The target is a DUF2795 domain-containing protein from Streptosporangiales.

Target sequence: MTDHAVRDELQQAIDEAFRGRDRVAMREVYSAVSQHVNLPADVLTHLNELPEGDYSRQGLARAINEVITRRGEQDSLGLLDVPAGSESREPGA

Starting antibody Fv, numbered sequentially along each chain: VH: EVQLVESGGGLVQPGGSLRLSCAASGFTFSEHYMNWVRQAPGKGLEWVGQIYTEALEDTTHYAESVKGRFTISRDDSKNSLYLQMNSLKTEDTAVYYCARLSYSGTTGLDYWGQGTTVTVSS VL: DIVMTQTPLSLSVTPGQPASISCKSSQSWLEQLLALLLNWVLQKPGQSPQRLIYEASKRASGVPDRFSGSGSGTDFTLKISRVEAEDVGVYYCMQKIFRITFGQGTKLEIK

Predicted starting complex, target first:
């Protein structure tokens, strides 16, 4: 079975970015992920493939999963959990 | 073989409009972010803008110099990228290139078209 | 936002001699990302641009091994070990952090 430690740490960094708020700017996601010094720099390239803008937690998870899928990394990196329930607002608005 | 072919350039007066096209072949166009880059006569390369994929709602970003005047669009069923240019200025005179963004782990413009020339002059 | 500064802006080289071009990014906040996103692009006279180097040091398909890229942090270098007549043109560094930014270009000529 594939170990998804990188995906799990990325999920944790995202959770930290959303603490206490419903929407975050992509720049704040970058900041949170970059504080996880053991994450490979390639993780930041996933975020770099997304539009600037404000994201809901659900919207960000879906967007990153699209990047993972386009790269064929569904098995090697794994997919993020997409939380239910929140209305999402699309990036770049 | 990846090919990008721009068309639609020409002579236009200041304040006019022009629409450029880029025909793509040899790759899965719908999976790639696409860019326009321009080069004024005797000058360096200047990024104009990027369009994302349908999964990201065809979101666009533009250089400040063209924002509000230029619109990038795509039609994945025709493997085509477009640049609508409105309110043209003489400083928009340039060769316009369409360029593909690499999507595999490495971010860069990996293929470029031959360019189409836009001249904005009275 | 990000400024990519190339030095020199013009370079005249005797065939068979080495050449070196520097590129410095004003972006320091995400410097570990820059090496993954740093490209070198060559525009030969009368031609469209073409990718020469990606990930700071990897040669694109068909690029001769006399071209090499290096660097880390915000400072990057393109070297040509022995310049040939076909190497004339303008060399640009570029990167994408959200938006694409090119350096000013370095014109390489044979003297």
């Amino acid at each position: 079975m594939t170990d998804h430690a990188v995906r799990d740490e990325l999920q944790q960094a995202i959770d930290e970015a959303f603490r206490g708020r419903d929407r975050v700017a992509m720049r704040e996601v970058y900041s949170a992920v970059s504080q996880h010094v053991n994450l490979p720099a390639d993780v930041l390239t996933h975020l770099n493939e997304l539009p600037e803008g404000d994201y809901s937690r659900q919207g960000l998870a879906r967007a990153i999963n699209e990047v993972i899928t386009r790269r064929g990394e569904q098995d090697s990196l794994g997919l993020l959990d997409v939380p239910a329930g929140s209305e999402s607002r699309e990036p770049g608005a | 073989e990846v090919q990008l072919v721009e068309s639609g350039g020409g002579l236009v007066q200041p304040g006019g409009s022009l629409r450029l096209s880029c025909a793509a072949s040899g790759f899965t166009f719908s999976e790639h972010y696409m860019n326009w880059v321009r080069q004024a006569p005797g000058k360096g390369l200047e990024w104009v803008g990027q369009i994302y994929t349908e999964a990201l709602e065809d979101t666009t970003h533009y250089a400040e110099s063209v924002k509000g005047r230029f619109t990038i669009s795509r039609d994945d069923s025709k493997n085509s990228l477009y640049l609508q240019m409105n309110s043209l200025k003489t400083e928009d005179t340039a060769v316009y290139y369409c360029a593909r963004l690499s999507y595999s782990g490495t971010t860069g413009l990996d293929y470029w078209g031959q360019g189409t020339t836009v001249t904005v002059s009275s | 936002d990000i400024v990519m500064t190339q030095t020199p802006l013009s370079l005249s080289v005797t065939p068979g001699q080495p050449a070196s071009i520097s590129c410095k990014s004003s972006q320091s906040w995400l410097e570990q990302l820059l090496a993954l996103l740093l490209n070198w692009v060559l525009q030969k006279p009368g031609q469209s641009p073409q990718r020469l180097i990606y990930e700071a040091s990897k040669r694109a398909s068909g690029v001769p091994d006399r071209f090499s890229g290096s660097g880390s942090g915000t400072d990057f270098t393109l070297k040509i070990s022995r310049v040939e007549a076909e190497d004339v043109g303008v060399y640009y560094c570029m990167q994408k952090i959200f938006r694409i930014t090119f350096g000013q270009g370095t014109k390489l000529e044979i003297k």

Every structure and binding effect described here is a computer prediction, not a measurement.

## Trial 1: Heavy-chain 57 and 104, light-chain 30

The heavy chain gets aspartate in place of Glu57, which sits against the target's Glu90, and alanine in place of Ser104, which has no steady contact. The light chain gets phenylalanine in place of Leu30, which touches target Tyr30.

Predicted binding is stronger, so this becomes the parent for the next trial. Phe30 keeps the Tyr30 contact, Asp57 and Ala104 have no steady partners, and heavy-chain Tyr52 gains a hydrogen bond to the backbone of target Leu50. Less repulsion between acidic groups and a broader surface against Tyr30 could both contribute.

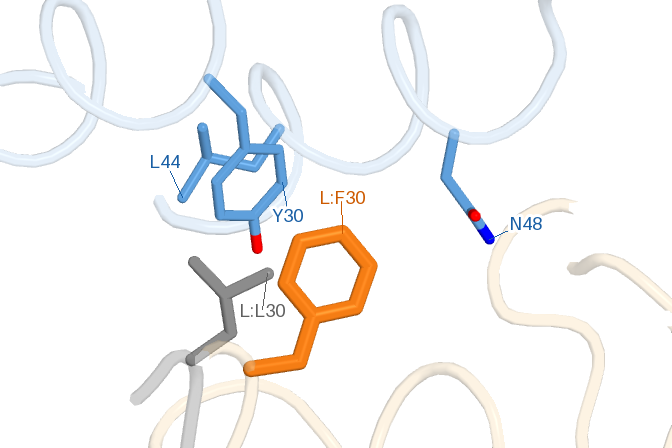
Phenylalanine (orange) in place of light-chain Leu30 (gray), with target Tyr30, Leu44 and Asn48 in blue. Throughout, dashed lines are the polar contacts of just the one model drawn; a bond that most other predictions lack is treated as absent in the text.

## Trial 2: Heavy-chain 31, light-chain 33

Tyrosine goes in place of heavy-chain Glu31, which grazes target Arg70, and phenylalanine in place of light-chain Leu33, which rests on target Tyr30 and Leu44.

The pair is expected to reduce affinity and is dropped. Tyr31 still only grazes Arg70, while Phe33 trades Tyr30 for target Ala41. The ring may fit less well than leucine, though either swap could be responsible.

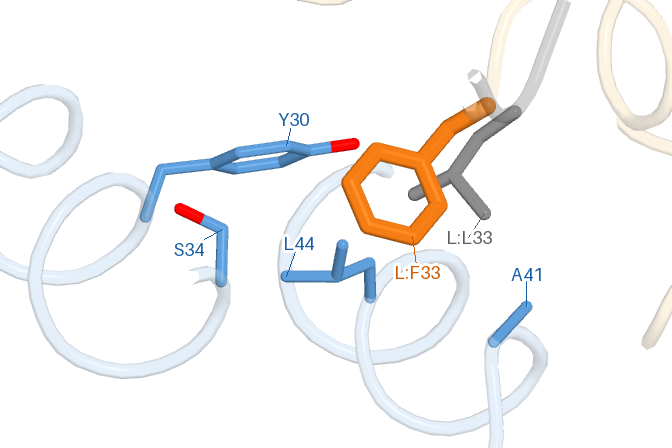
Phenylalanine in place of light-chain Leu33, with target Tyr30, Ala41 and Leu44.

## Trial 3: Light-chain 97

This trial puts arginine in place of light-chain Ile97, which only brushes target Asn48.

Predicted binding is far weaker, and the parent stays. The variant cannot be placed reliably on the target, so contacts offer no explanation. A long, charged side chain might disturb this loop, whose neighboring residues hydrogen-bond to Asn48.

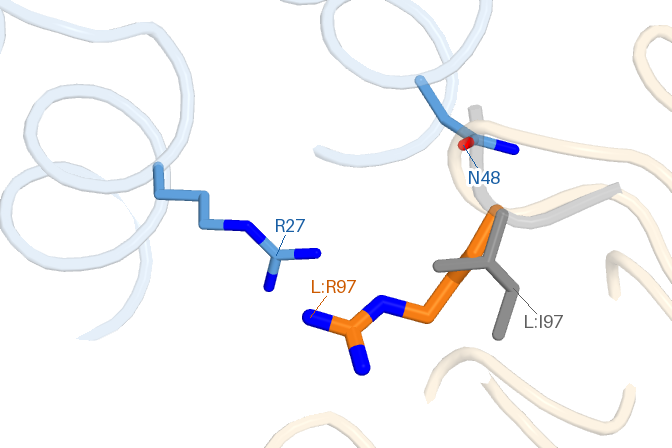
Arginine in place of light-chain Ile97, overlaid on the parent's pose, with target Arg27 and Asn48.

## Trial 4: Heavy-chain 56

Phenylalanine goes in place of heavy-chain Leu56, which lies against target Leu50, Pro51 and Ala63.

The swap is expected to enhance affinity and is kept. Phe56 holds those contacts and also reaches target Glu66, suggesting that the ring covers this largely nonpolar patch more fully. Elsewhere, heavy-chain Thr59 picks up target Pro91 and Gly92, and heavy-chain Ala104 meets target Arg71.

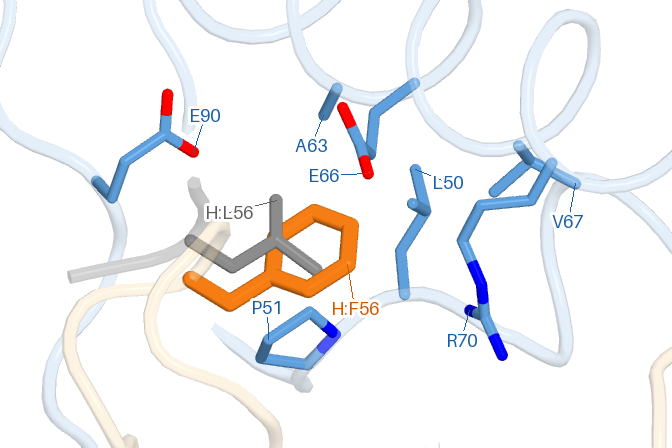
Phenylalanine in place of heavy-chain Leu56, with target Leu50, Pro51, Ala63 and Glu66.

## Trial 5: Heavy-chain 105, light-chain 29

The swaps are histidine in place of heavy-chain Gly105 and glutamate in place of light-chain Trp29. The glycine skims target Glu49 and Arg71, and the tryptophan hardly reaches target Tyr30.

Together they are predicted to strengthen binding, and both carry forward. His105 leans on Arg71, Glu29 has no steady contact, and heavy-chain Thr59 loses its recent gains. Added packing or the removal of an underused hydrophobic ring could explain the result.

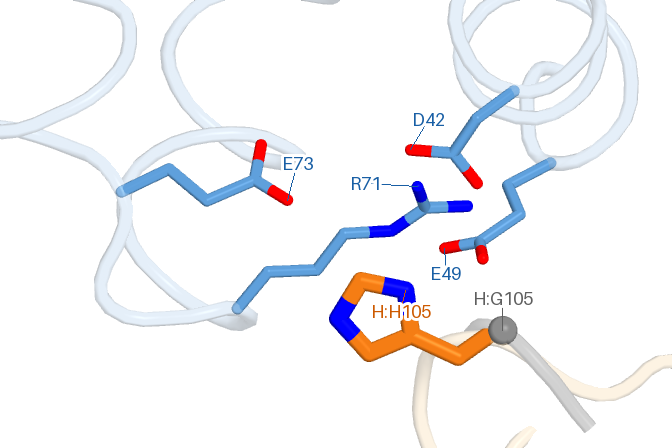
Histidine in place of heavy-chain Gly105, with target Asp42, Glu49, Arg71 and Glu73.

## Trial 6: Light-chain 98

Here tryptophan goes in place of light-chain Phe98. The phenylalanine sits among target Met26, Arg27, Tyr30 and Glu52, and its backbone hydrogen-bonds to target Asn48.

Predicted binding is stronger, and Trp98 joins the parent. It gives up Arg27 but keeps the rest, adding packing against target Leu47 and Asn48 and hydrogen bonds to the target backbone at Leu47 and Leu50. The likely advantage is that tryptophan offers both a larger ring system and an NH donor, which the phenylalanine ring lacks.

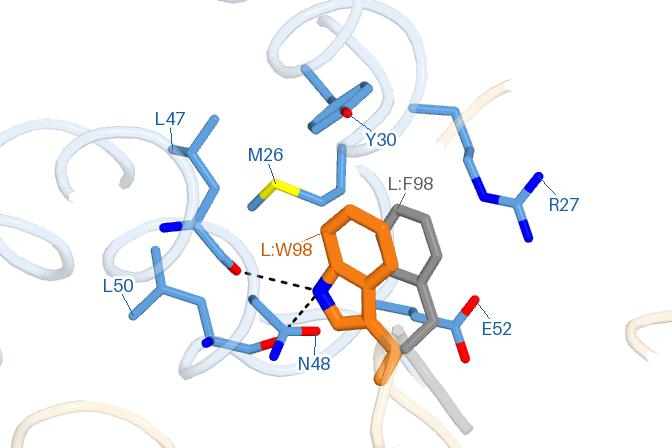
Tryptophan in place of light-chain Phe98, with target Met26, Tyr30, Leu47, Asn48 and Leu50.

## Trial 7: Heavy-chain 52

The swap is glycine in place of heavy-chain Tyr52, which covers target Leu50 and Pro51.

It is predicted to weaken binding greatly, so tyrosine stays. Gly52 makes no steady contact, and heavy-chain Tyr33 also loses its packing against target Glu49 and Arg70. Tyr52 probably both covers the target and braces a neighboring binder side chain.

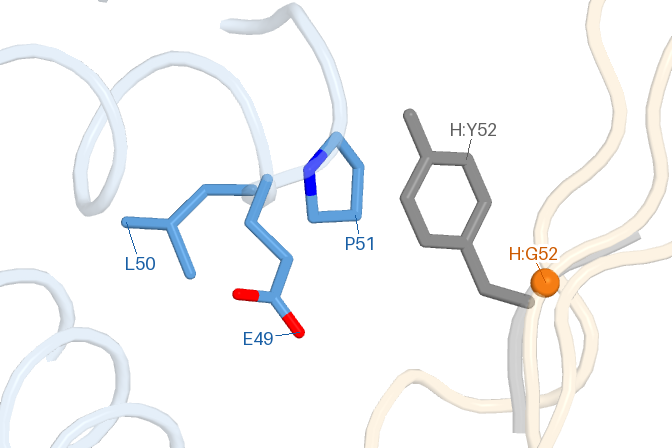
Glycine in place of heavy-chain Tyr52, with target Glu49, Leu50 and Pro51.

## Trial 8: Heavy-chain 56, light-chain 30

Leucine returns in place of both heavy-chain Phe56 and light-chain Phe30. The first ring touches target Leu50, Pro51, Ala63 and Glu66, and the second touches target Arg27 and Tyr30.

Predicted binding is weaker, and the parent keeps both rings. Leu56 misses Pro51 and Glu66, while Leu30 misses Arg27. Reduced coverage is the likely cause, in line with trial 4, although the share due to position 30 is unknown.

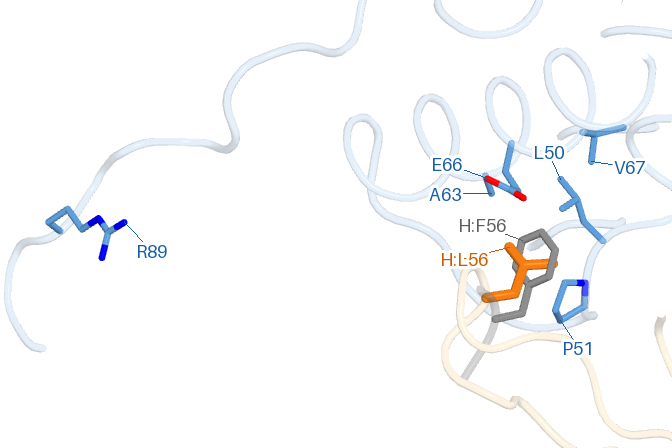
Leucine in place of heavy-chain Phe56, with target Leu50, Pro51, Ala63 and Glu66.

## Trial 9: Heavy-chain 58 and 104

The heavy chain takes tyrosine in place of Asp58 and glycine in place of Ala104. Neither old residue has a steady target contact.

Predicted binding is essentially unchanged, and neither swap is kept. Tyr58 finds no partner. The Gly104 backbone hydrogen-bonds to target Glu49, but heavy-chain Tyr103 loses its bond to the backbone of target Arg70, so the effects may cancel.

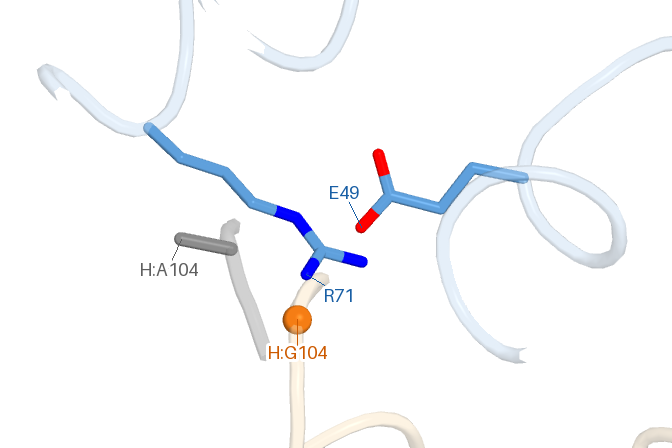
Glycine in place of heavy-chain Ala104, with target Glu49 and Arg71.

## Trial 10: Heavy-chain 103, light-chain 29 and 98

Tryptophan goes in place of heavy-chain Tyr103, which touches target Arg70 and bonds to its backbone. The light chain gets methionine in place of Glu29, which grazes target Tyr30, and valine in place of Trp98, which nestles among target Met26, Tyr30, Leu47, Asn48 and Glu52.

The set is expected to reduce affinity sharply and is discarded. Val98 retains only the Glu52 contact and its backbone bond to Asn48. Trp103 touches Arg70 without the hydrogen bond, and Met29 has no steady contact. Vacating the space that Trp98 fills is a plausible cause, but it is not tested alone.

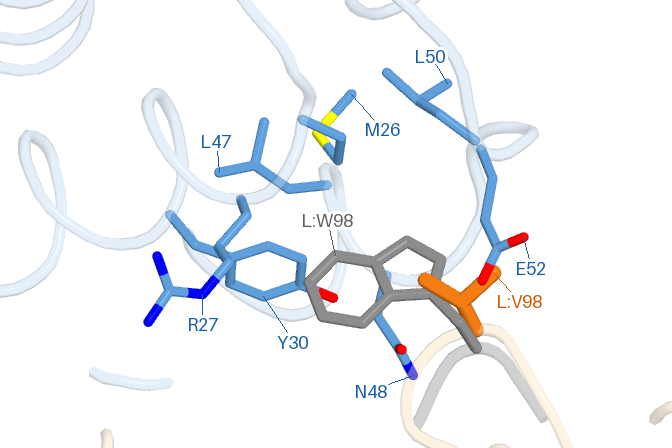
Valine in place of light-chain Trp98, with target Met26, Tyr30, Asn48 and Glu52.

## Trial 11: Heavy-chain 59, light-chain 32

This trial tests asparagine in place of heavy-chain Thr59, which touches target Pro51, and arginine in place of light-chain Gln32, which touches target Leu44.

Expected affinity stays about level, so the parent stands. Both contacts survive, and Arg32 adds hydrogen bonds to the target backbone at Ser34 and Leu39. Such bonds may only repay the cost of displacing water and pinning down a flexible side chain.

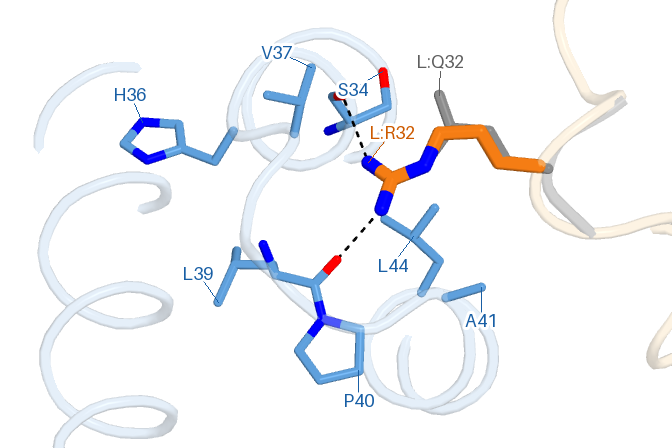
Arginine in place of light-chain Gln32, with target Ser34, Leu39 and Leu44.

## Trial 12: Heavy-chain 52 and 105, light-chain 98

The heavy chain receives arginine in place of Tyr52, which covers target Leu50 and Pro51, and aspartate in place of His105, which now skims target Asp42, Glu49, Arg71 and Glu73. Phenylalanine returns in place of light-chain Trp98, which bonds to the target backbone at Leu47 and Leu50.

Predicted binding is much weaker, and all three are dropped. No dependable model of the complex emerges, so the new contacts are unknown. Trials 6 and 7 suggest that losing Trp98 and Tyr52 is costly, and the target's nearby acidic groups might repel Asp105.

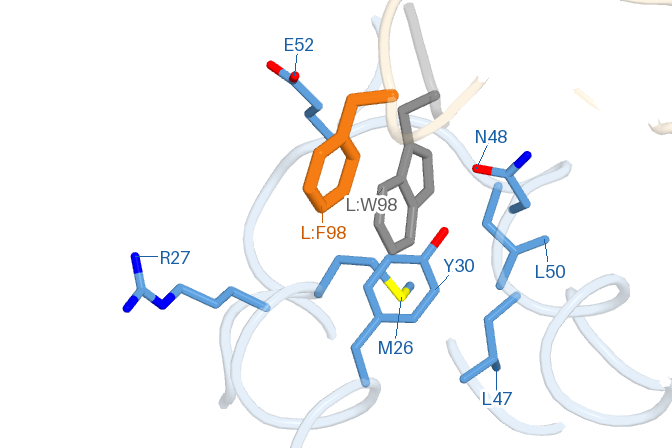
Phenylalanine in place of light-chain Trp98, with target Met26, Tyr30, Leu47 and Leu50.

## Trial 13: Light-chain 36, 96 and 98

The light chain takes valine in place of Leu36, glutamine in place of Lys96 and tyrosine in place of Trp98. Leu36 touches target Ala41 and Thr45. The lysine side chain bonds to the target backbone at Asn48, and the tryptophan does so at Leu47 and Leu50.

These swaps are predicted to weaken binding substantially, and none is kept. Val36 loses Ala41, while Gln96 keeps only the bond from its own backbone to Asn48. Tyr98 makes the contacts phenylalanine once did, suggesting that its hydroxyl cannot stand in for tryptophan's NH. All three losses may contribute.

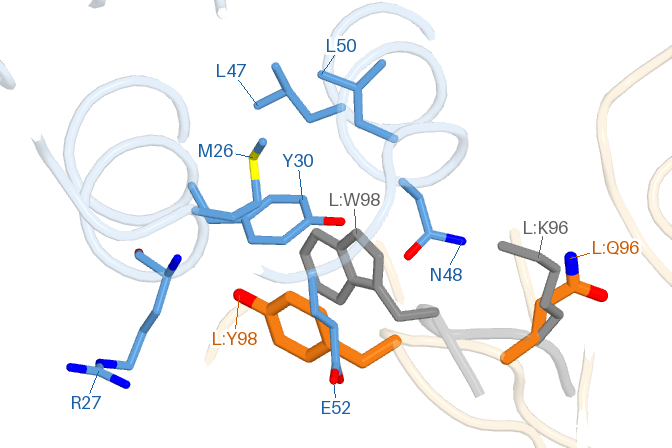
Tyrosine in place of light-chain Trp98 and glutamine in place of light-chain Lys96, with target Tyr30, Leu47, Asn48 and Leu50.

## Trial 14: Heavy-chain 57 and 104, light-chain 99

Glycine goes in place of heavy-chain Asp57 and lysine in place of heavy-chain Ala104, both positions without steady contacts. Tyrosine goes in place of light-chain Arg99, which forms a salt bridge with target Glu52.

The combination is expected to reduce affinity, leaving the parent unchanged. Tyr99 hydrogen-bonds to Glu52, Gly57 just brushes target Gly92, and Lys104 finds no partner. Trading a charge pair for a neutral donor may be the cost, though the other swaps could matter too.

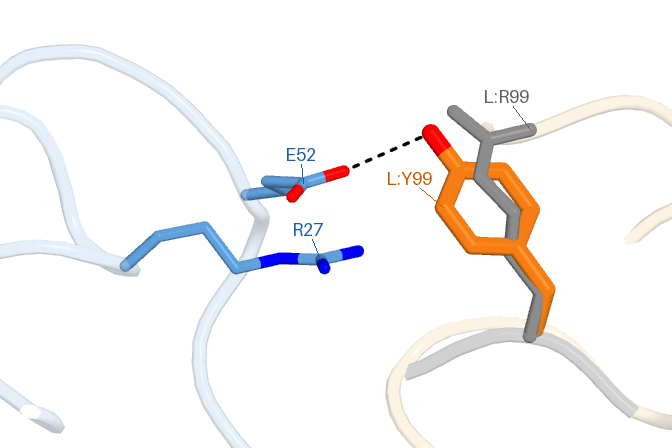
Tyrosine in place of light-chain Arg99, with target Arg27 and Glu52.

## Trial 15: Heavy-chain 31

The swap is isoleucine in place of heavy-chain Glu31, whose backbone now hydrogen-bonds to target Arg70.

Predicted binding hardly moves, and glutamate stays. Ile31 makes the same bond, which probably depends little on the side chain. A salt bridge also appears between light-chain Glu29 and target Arg27, without evident net benefit.

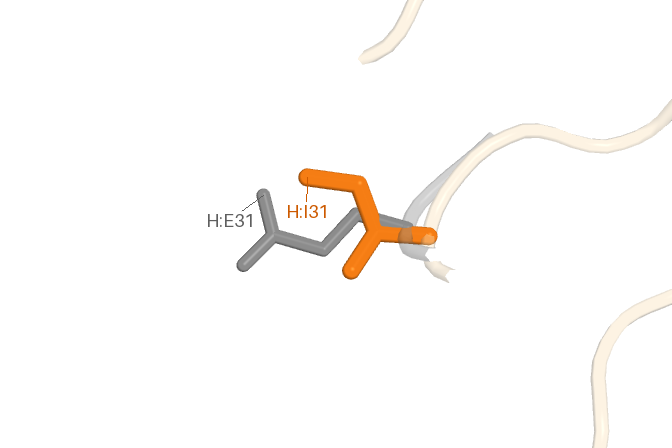
Isoleucine in place of heavy-chain Glu31, with no target residue near enough to draw.

## Trial 16: Heavy-chain 52, light-chain 37

Histidine goes in place of heavy-chain Tyr52, which rests on target Leu50 and Pro51, and tryptophan in place of light-chain Leu37, which grazes target Asn48.

Predicted binding is weaker, so both are set aside. His52 reaches only Pro51. Trp37 presses against target Thr45 and Asn48, but light-chain Leu36 loses Thr45 and heavy-chain Tyr103 loses its bond to target Arg70. Histidine may cover too little, and tryptophan may crowd its neighbor.

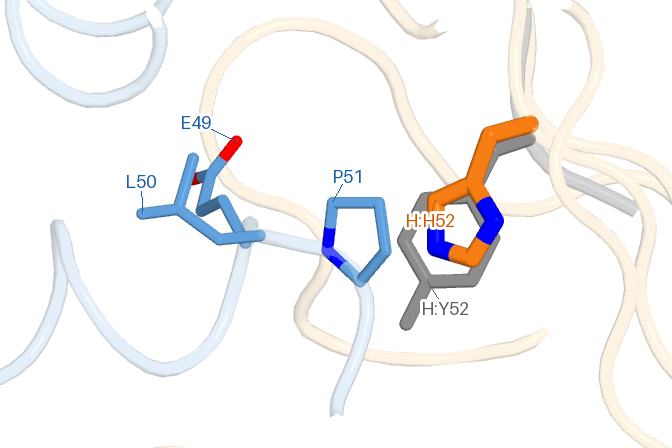
Histidine in place of heavy-chain Tyr52, with target Glu49, Leu50 and Pro51.

## Trial 17: Light-chain 33

This trial puts tyrosine in place of light-chain Leu33, which sits among target Tyr30, Leu44 and Thr45.

The swap is expected to reduce affinity greatly and is not kept. The new ring holds Leu44 but trades Tyr30 and Thr45 for target Ser34 and Ala41, and light-chain Gln32 loses Leu44. Phenylalanine shifts similarly in trial 2, suggesting that these rings do not fit the space leucine occupies.

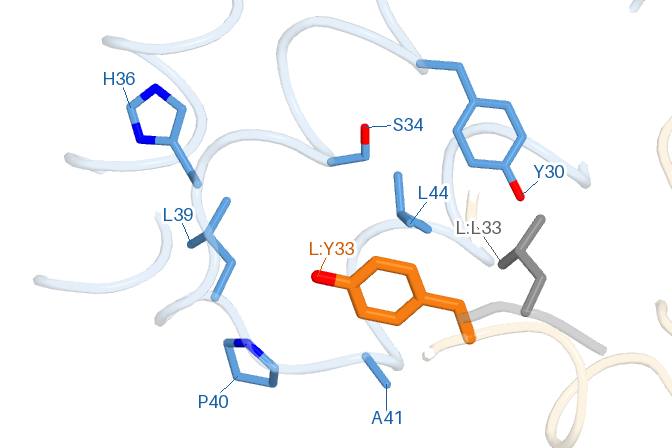
Tyrosine in place of light-chain Leu33, with target Tyr30, Ser34, Ala41 and Leu44.

## The best design

The parent from trial 6 is the overall best, with far stronger predicted binding than the start. It carries heavy-chain Phe56, Asp57, Ala104 and His105, and light-chain Glu29, Phe30 and Trp98.

Final sequence: VH: EVQLVESGGGLVQPGGSLRLSCAASGFTFSEHYMNWVRQAPGKGLEWVGQIYTEAFDDTTHYAESVKGRFTISRDDSKNSLYLQMNSLKTEDTAVYYCARLSYAHTTGLDYWGQGTTVTVSS VL: DIVMTQTPLSLSVTPGQPASISCKSSQSEFEQLLALLLNWVLQKPGQSPQRLIYEASKRASGVPDRFSGSGSGTDFTLKISRVEAEDVGVYYCMQKIWRITFGQGTKLEIK

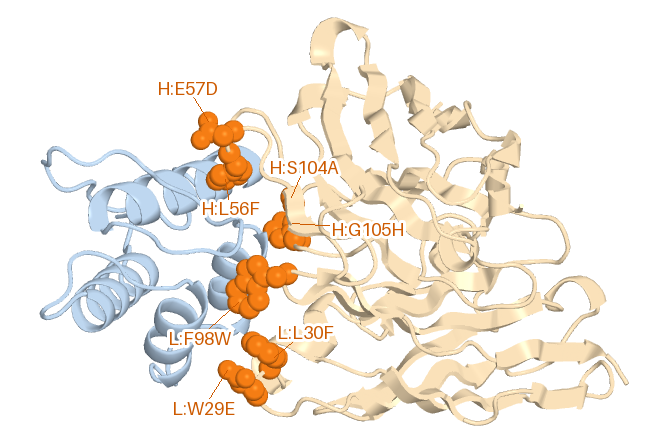
The final complex, with the target pale blue, the binder pale orange and side chains that differ from the start as orange spheres.

## What this target wants

The predictions favor aromatic side chains at two sites, each supported by single swaps. Light-chain Trp98 packs beside target Met26 and Tyr30 while bonding to the target backbone at Leu47 and Leu50. Heavy-chain Tyr52 and Phe56 cover target Leu50 and Pro51. By contrast, light-chain 33 favors leucine against target Tyr30 and Leu44, and light-chain 97 favors isoleucine over arginine despite making little contact.

Combined swaps give more tentative support to light-chain Phe30 on target Tyr30, light-chain Leu36 on target Ala41 and Thr45, and three polar links: light-chain Lys96 to target Asn48, light-chain Arg99 to target Glu52, and heavy-chain Tyr103 to target Arg70.

The predictions argue against shrinking heavy-chain 52 or 56 or light-chain 98, against a ring at light-chain 33, and possibly against an acidic group that reaches target Glu90. They favor filling the existing sites snugly, since extra hydrogen bonds elsewhere do not reliably improve predicted affinity.